# Designing an antibody Fv against a Paenibacillus acyl carrier protein

The target was an acyl carrier protein from Paenibacillus, one of a family of small helical proteins that carry acyl chains between enzymes. Its binding site was a largely hydrophobic helical surface bordered by loops. All structures and binding outcomes described here came from a prediction model, and none was measured experimentally.

Target sequence: MDNELKQKVIEIVMTVTKLEKTPAEQEILPIDSFASVAIIVKLEDDFSIMFDDKDLVLDNFLSIGSIVNMVTEKKSLVS

Starting antibody: VH: QVQLQQSGPRLVRPSQTLSLTCAISGDSVSSSGIFWNWIRQSPSRGLEWLGYTFYFGSWYNDYAVSVKSRITVNPDTSRNQFTLQLNSVTPEDTALYYCARTLPLTDKVYWGQGTLVTVSS VL: QSALTQPASVSGSPGQSITISCTGTSSDIGNYPYVSWYQQHPDKAPKVLLYYVSNRASGVSSRFSGSKSGNTASLTISGLQAEDQADYHCSSVNDKGHAVFGGGTKLTVL

Predicted structure:
């Protein structure tokens, strides 16, 4: 796992959600569906990626680890 | 280009239901993560968000506390539109009603033309 | 009563700078980056000027700038022009995912 990419994901999540402490990588994020969409918009902007409809389900964005995996996969497909 | 076209009555009697429609062109009501809002404006209260519907793997709704007991916002995928239903209206619901398309943290914000609704006997 | 507090009116002369404030709670503004500003001319729908506190919407003049400190967001308009005479609305999204608005500010250019 790319530590630089992971730190950027953490920064986005903490900025959008204002959680008091950084969640553990596999911890389920205690956020609502609005915050989930806001995180995804920020991820697409900051990483210059676009998630497909099949990617856009809550189960893919439940944790820092899940988000990092989704971003990593999508970055490898961008040309 | 995204455009929102509103329709519905301009006069509603107290205790009746106010129903408005917002037709969408240039986008789909079921586009993932796009919020479809109703917002109203009056001289005394300014702009007031009423509620939204949006699709993200499933349909979600949320509503302002002040109207939550009386409001429904529904998508209509077959006609590519969304509706406002506000029950048990009073003269305090008299306002200029807007539908609006929003996407969090962006400037992708589009407003309908507005519908002035008067609640009066 | 509006969830966010704005001055009811401000005025300035052409060429001057003015600032419009927008104050809420930590739940409405302080904790989140969701501040937007809208310009509204008479008989027209609001038009987004700024989003994400300080990002200018496409096509908006650099004379418009935004900031946030604590629970207060600010819109600054420099080099006032007659066309800037309008109503200005701030908005945010609170901890429940609900949009909230200020009461609006009427800007008069004298």

Residues are numbered sequentially along each chain, not by an antibody scheme, and binder residues are marked VH or VL. Target F34, V37 and A38 formed the middle of the site, with V16 and K18 on one side and the L56–L58 loop on the other. Each step was made on, and compared with, the best design so far, called the parent.

Step 1. VH P104Y was combined with VL N31Y. The proline, in CDR-H3, had rested against target F34, V37 and A38, and the asparagine, in CDR-L1, against target K18. Predicted affinity was far lower, and the parent was kept. The model could not place the variant reliably. Tyrosine may have been a poor substitute for the compact, rigid proline ring, though the two replacements were not separated.

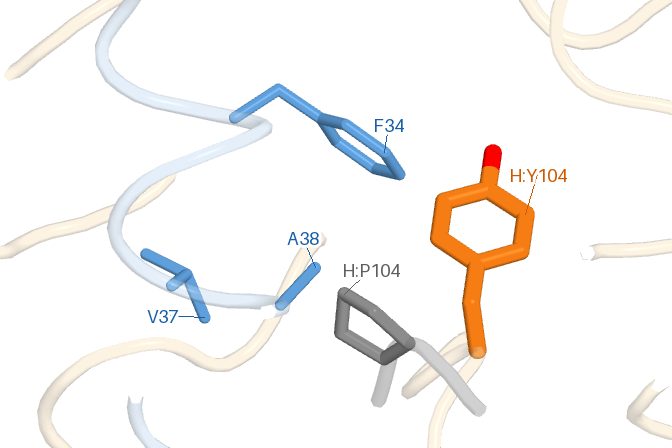
VH P104Y laid onto the parent's pose, with the old side chain gray, the new one orange, and target F34, V37 and A38 blue. Dashes in these pictures mark polar contacts in a single prediction; the text goes by what most predictions agree on, which may be fewer bonds.

Step 2. VL Y34V replaced a CDR-L1 tyrosine that hydrogen-bonded to the backbone of target V16 and touched target V16, F34 and A38. The result was a large predicted loss, so the tyrosine stayed. No dependable pose emerged. Valine, short and without a hydroxyl, could not make that bond and probably could not fill the same space.

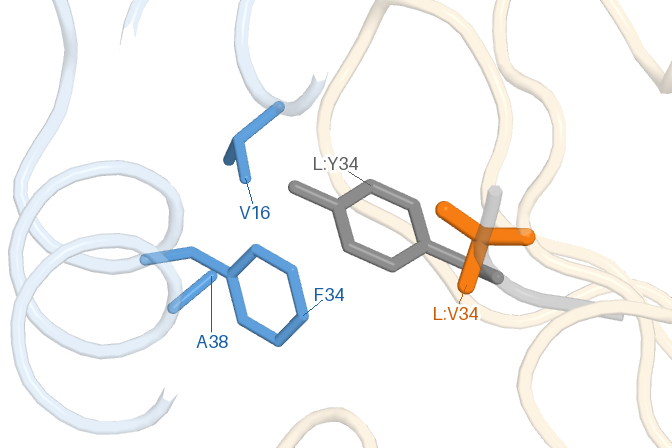
VL Y34V laid onto the parent's pose beside target V16, F34 and A38.

Step 3. VH F56Y came with VH P104V. The CDR-H2 phenylalanine had contacted target V37, I40, L56, V57 and L58, while the proline covered the middle of the site. The calculation strongly disfavored the pair, and neither was kept. The binding geometry was uncertain, but a hydroxyl among nonpolar side chains or a less constrained CDR-H3 could each have contributed.

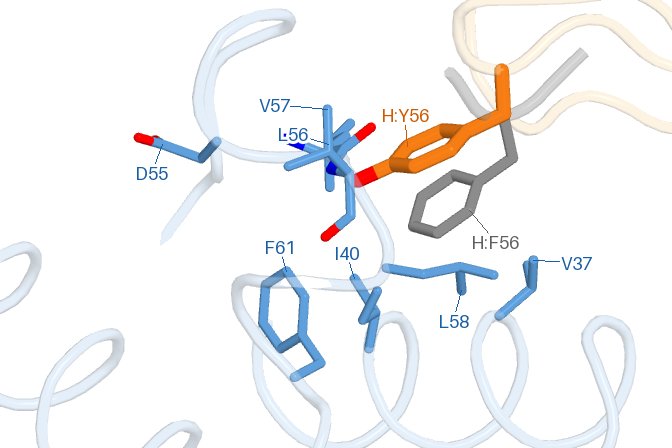
VH F56Y laid onto the parent's pose near target V37, I40, L56, V57 and L58.

Step 4. VH F54L changed a CDR-H2 phenylalanine that lay against target S33. Predicted binding was improved, and this variant became the parent. The leucine only grazed target S33 and V37, so its own contacts did not explain the gain. Removing a bulky ring may have let the surrounding loops settle better.

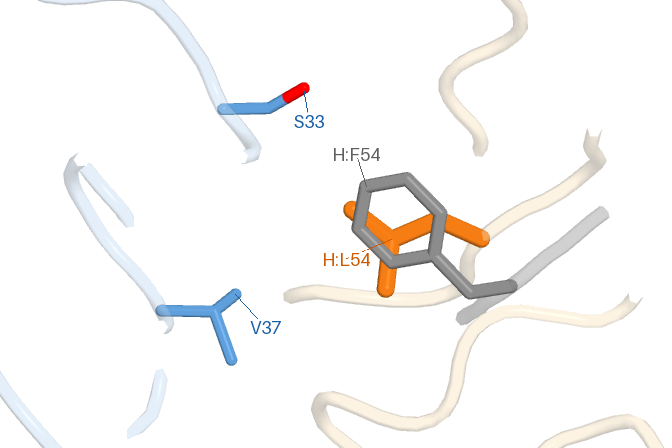
VH F54L beside target S33 and V37.

Step 5. VH F35Y was paired with VL G97A. The CDR-H1 phenylalanine had leaned on target F34 and V37, and the CDR-L3 glycine had hydrogen-bonded through its backbone to target D32. By the model, the variant was far less likely to bind, and it was dropped. Its position on the target was unresolved. The added hydroxyl may have been buried without a partner, or the added methyl may have disturbed CDR-L3.

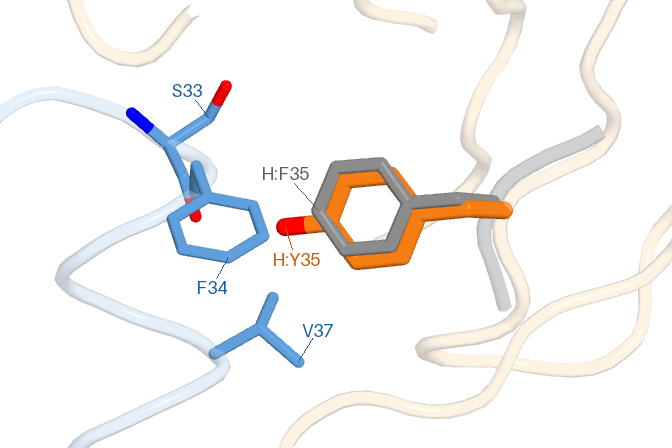
VH F35Y laid onto the parent's pose with target S33, F34 and V37.

Step 6. VH F56W and VH G57D altered neighbors in CDR-H2. The phenylalanine had touched target I40, L56, V57 and L58, and the glycine had shared a backbone-to-backbone hydrogen bond with target L56. Predicted binding was sharply reduced, leaving the parent in place. No trustworthy complex was obtained. Tryptophan might have crowded the target loop, or aspartate might have strained a backbone shape that glycine adopted easily.

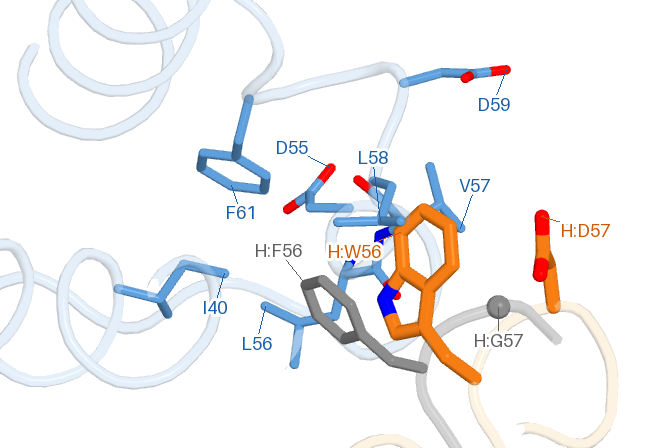
VH F56W and VH G57D laid onto the parent's pose near target I40 and the D55–D59 stretch.

Step 7. VH Y52F accompanied VL Y34M. VH Y52 had brushed target S33 and F34, while VL Y34 bonded to the target V16 backbone and contacted target V16, F34 and A38. A large predicted loss followed, and both tyrosines were retained. The phenylalanine skimmed target S33, and the methionine still reached target V16 and F34 but lost the hydrogen bond and the target A38 contact. Together with step 2, this suggested that hydrophobic contact alone was insufficient at VL 34, although the VH replacement could also have mattered.

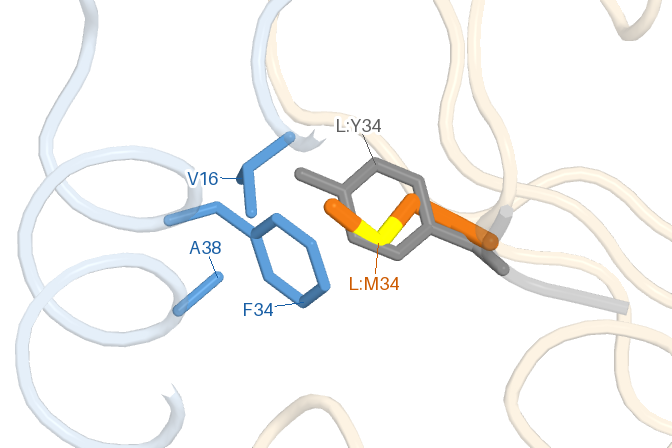
VL Y34M with target V16, F34 and A38.

Step 8. VH P104A, made alone, replaced the proline that sat on target F34, V37 and A38. Predicted affinity was much lower, so proline remained. The new contacts could not be assigned with confidence. Since even a small nonpolar residue was disfavored, the proline ring probably supplied a close fit, a restraint on the loop backbone, or both.

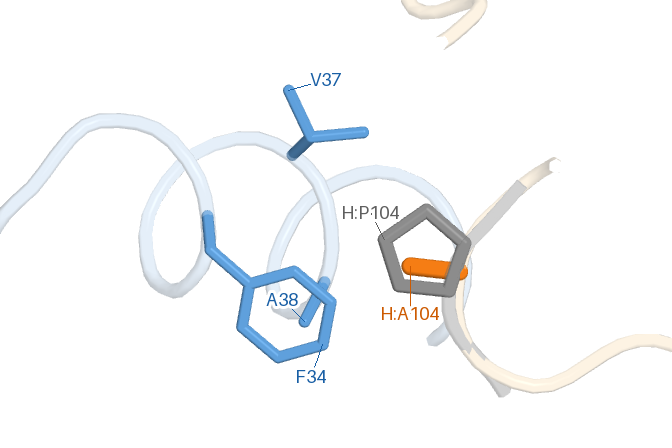
VH P104A with target F34, V37 and A38.

Step 9. VH G33A was joined by VH P104E. The CDR-H1 glycine had made faint contact with target V37, which the proline also touched along with target F34 and A38. This pair was heavily disfavored by the calculation and was discarded. The model settled on no clear pose. Losing proline could have sufficed, and a charge against this nonpolar patch may have added to the cost.

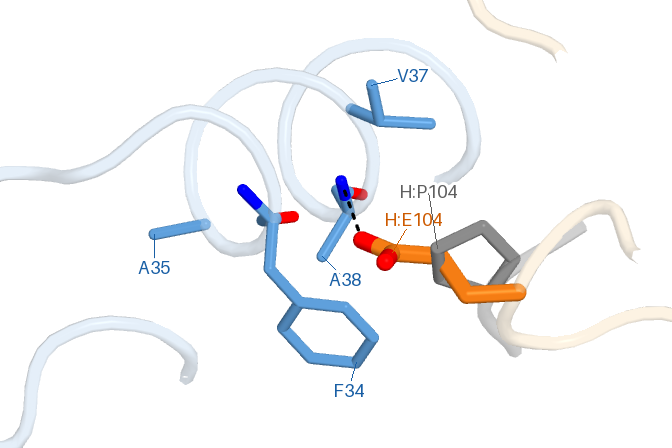
VH P104E near target F34, A35, V37 and A38.

Step 10. VH S32T and VH F35L both lay in CDR-H1, where the serine had touched target L56 and the phenylalanine target F34 and V37. Predicted binding was greatly reduced, and the parent stood. Threonine kept the target L56 contact, but leucine reached only target F34, and VH F56 lost its contact with target V57. Thinner coverage of the hydrophobic surface was a plausible cause, though neither replacement was tested alone.

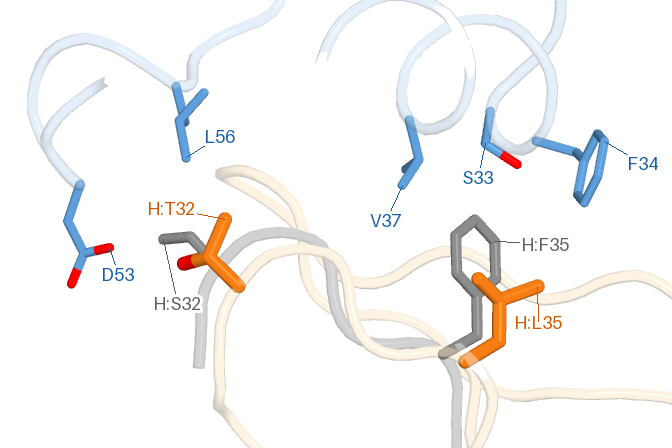
VH F35L and VH S32T with target S33, F34, V37, D53 and L56.

Step 11. VH F56L was made with VL Y32T. The phenylalanine had lain against target I40, L56, V57 and L58, and the CDR-L1 tyrosine against target T17 and K18. The model rated the variant much less likely to bind, and it was set aside. It had no reliable bound arrangement. Shrinking aromatic residues on both flanks of the site may have removed too much packing at once.

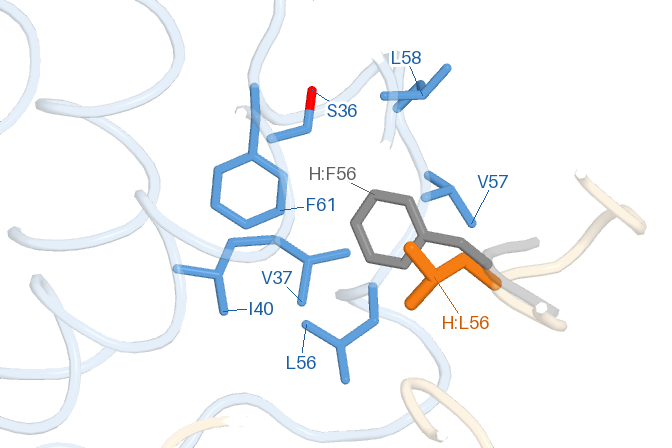
VH F56L laid onto the parent's pose near target V37, I40, L56, V57 and L58.

Step 12. VH S32A was combined with VH Y60I. The serine had contacted target L56, and the CDR-H2 tyrosine had lightly touched target S33 and L58. There was a predicted gain, and both replacements passed into the new parent. Alanine met target D53 as well as L56, while isoleucine sat more firmly on target S33. Smaller nonpolar side chains may have fitted this edge better, but their separate contributions were unknown.

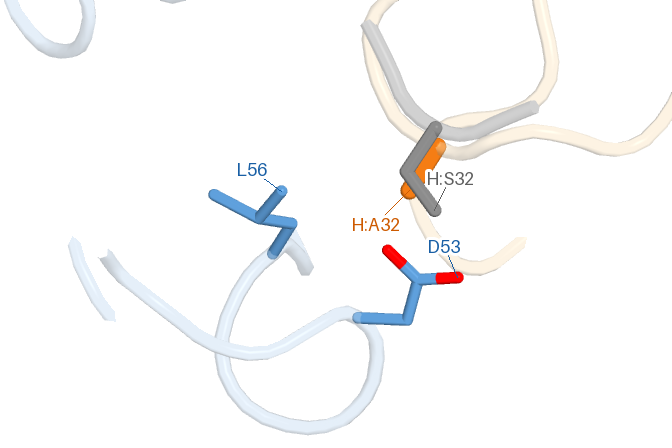
VH S32A beside target D53 and L56.

Step 13. VH G33M was paired with VH F56L. The glycine had only just reached target V37, and the phenylalanine had covered target I40, L56, V57 and L58. Predicted affinity was higher, and this variant became the parent. Methionine extended onto target V37, I40 and L56. The new leucine gave up target I40, kept the loop contacts and formed a backbone-to-backbone hydrogen bond with target L58, while VH L54 closed onto target V37. The replacements may have been complementary, with methionine covering surface that phenylalanine had vacated. That could explain the contrast with step 11, although that variant also lacked VL Y32 and had a different parent.

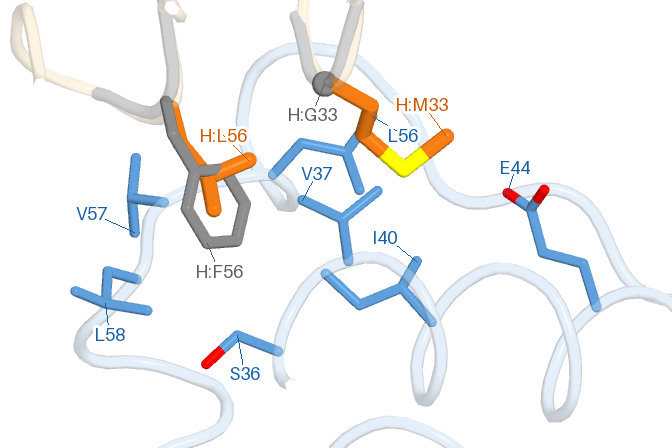
VH F56L and VH G33M with target V37, I40, L56, V57 and L58.

Step 14. VH L54V came with VL P33T. The leucine had rested on target V37, and the CDR-L1 proline had grazed target T15. Predicted binding was essentially unchanged, and the parent was kept. Valine brushed target S33, threonine made no lasting contact, and VH L56 gained target V37 while losing target L56. These small shifts may have offset one another.

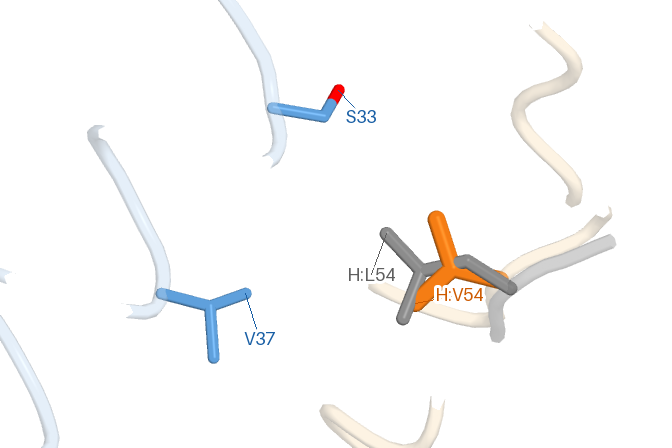
VH L54V beside target S33 and V37.

Step 15. VH I60S accompanied VH P104R. The isoleucine had touched target S33, and the proline target F34, V37 and A38. The pair brought a large predicted loss and was not carried forward. Serine hydrogen-bonded to target S33, arginine formed a salt bridge with target E44, and VH L105 picked up target F34. However, VH L103 left target V41, and the hydrogen bonds from VL Y34 to target V16 and from VL G97 to target D32 disappeared. The new polar contacts apparently could not repay the loss of central packing and the wider disruption.

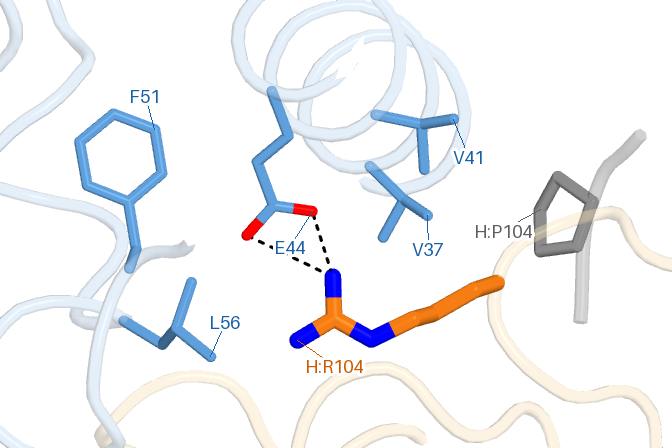
VH P104R, with the parent laid onto the new pose, near target V37, V41 and E44.

The best design was the one from step 13, carrying VH S32A, G33M, F54L, F56L and Y60I with VL unchanged. Its predicted binding was far better than that of the start, and its interface was modelled with confidence.

Final antibody: VH: QVQLQQSGPRLVRPSQTLSLTCAISGDSVSSAMIFWNWIRQSPSRGLEWLGYTLYLGSWINDYAVSVKSRITVNPDTSRNQFTLQLNSVTPEDTALYYCARTLPLTDKVYWGQGTLVTVSS VL: QSALTQPASVSGSPGQSITISCTGTSSDIGNYPYVSWYQQHPDKAPKVLLYYVSNRASGVSSRFSGSKSGNTASLTISGLQAEDQADYHCSSVNDKGHAVFGGGTKLTVL

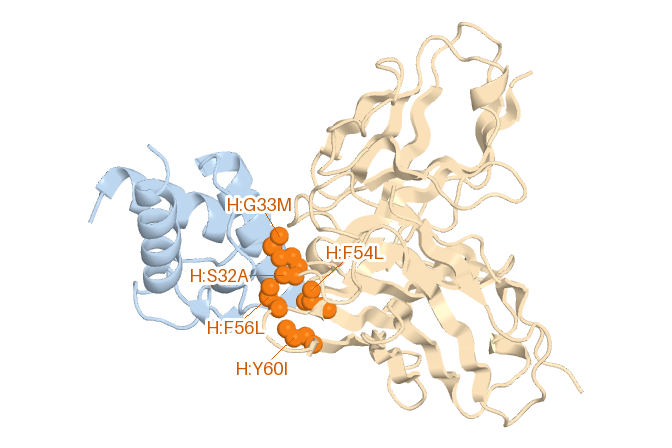
The whole final complex, with the target pale blue, the binder pale orange, and side chains that differ from the start as orange spheres.

Against this target, the predictions favored close nonpolar packing on the central helix. VH P104 and VH F35 covered target F34 and V37, supported by VH L103, VH L105 and VL V93. Single replacements gave the clearest support to a rigid proline at VH 104 and a tyrosine at VL 34, which combined an aromatic ring with a hydrogen bond to the target V16 backbone.

Toward target I40 and the L56–L58 loop, the calculation favored a long methionine at VH 33 together with leucine at VH 56. Modest aliphatic side chains suited VH 32, 54 and 60. The best design also kept VL Y32 against target K18 and the VL G97 backbone bond to target D32.

The predictions argued against replacing VH P104 or VL Y34, and against trading central packing for a salt bridge. Less certainly, because the evidence came from paired replacements, they disfavored tyrosine or leucine at VH 35, tyrosine or tryptophan at VH 56, threonine at VL 32, and the loss of glycine at VH 57 or VL 97.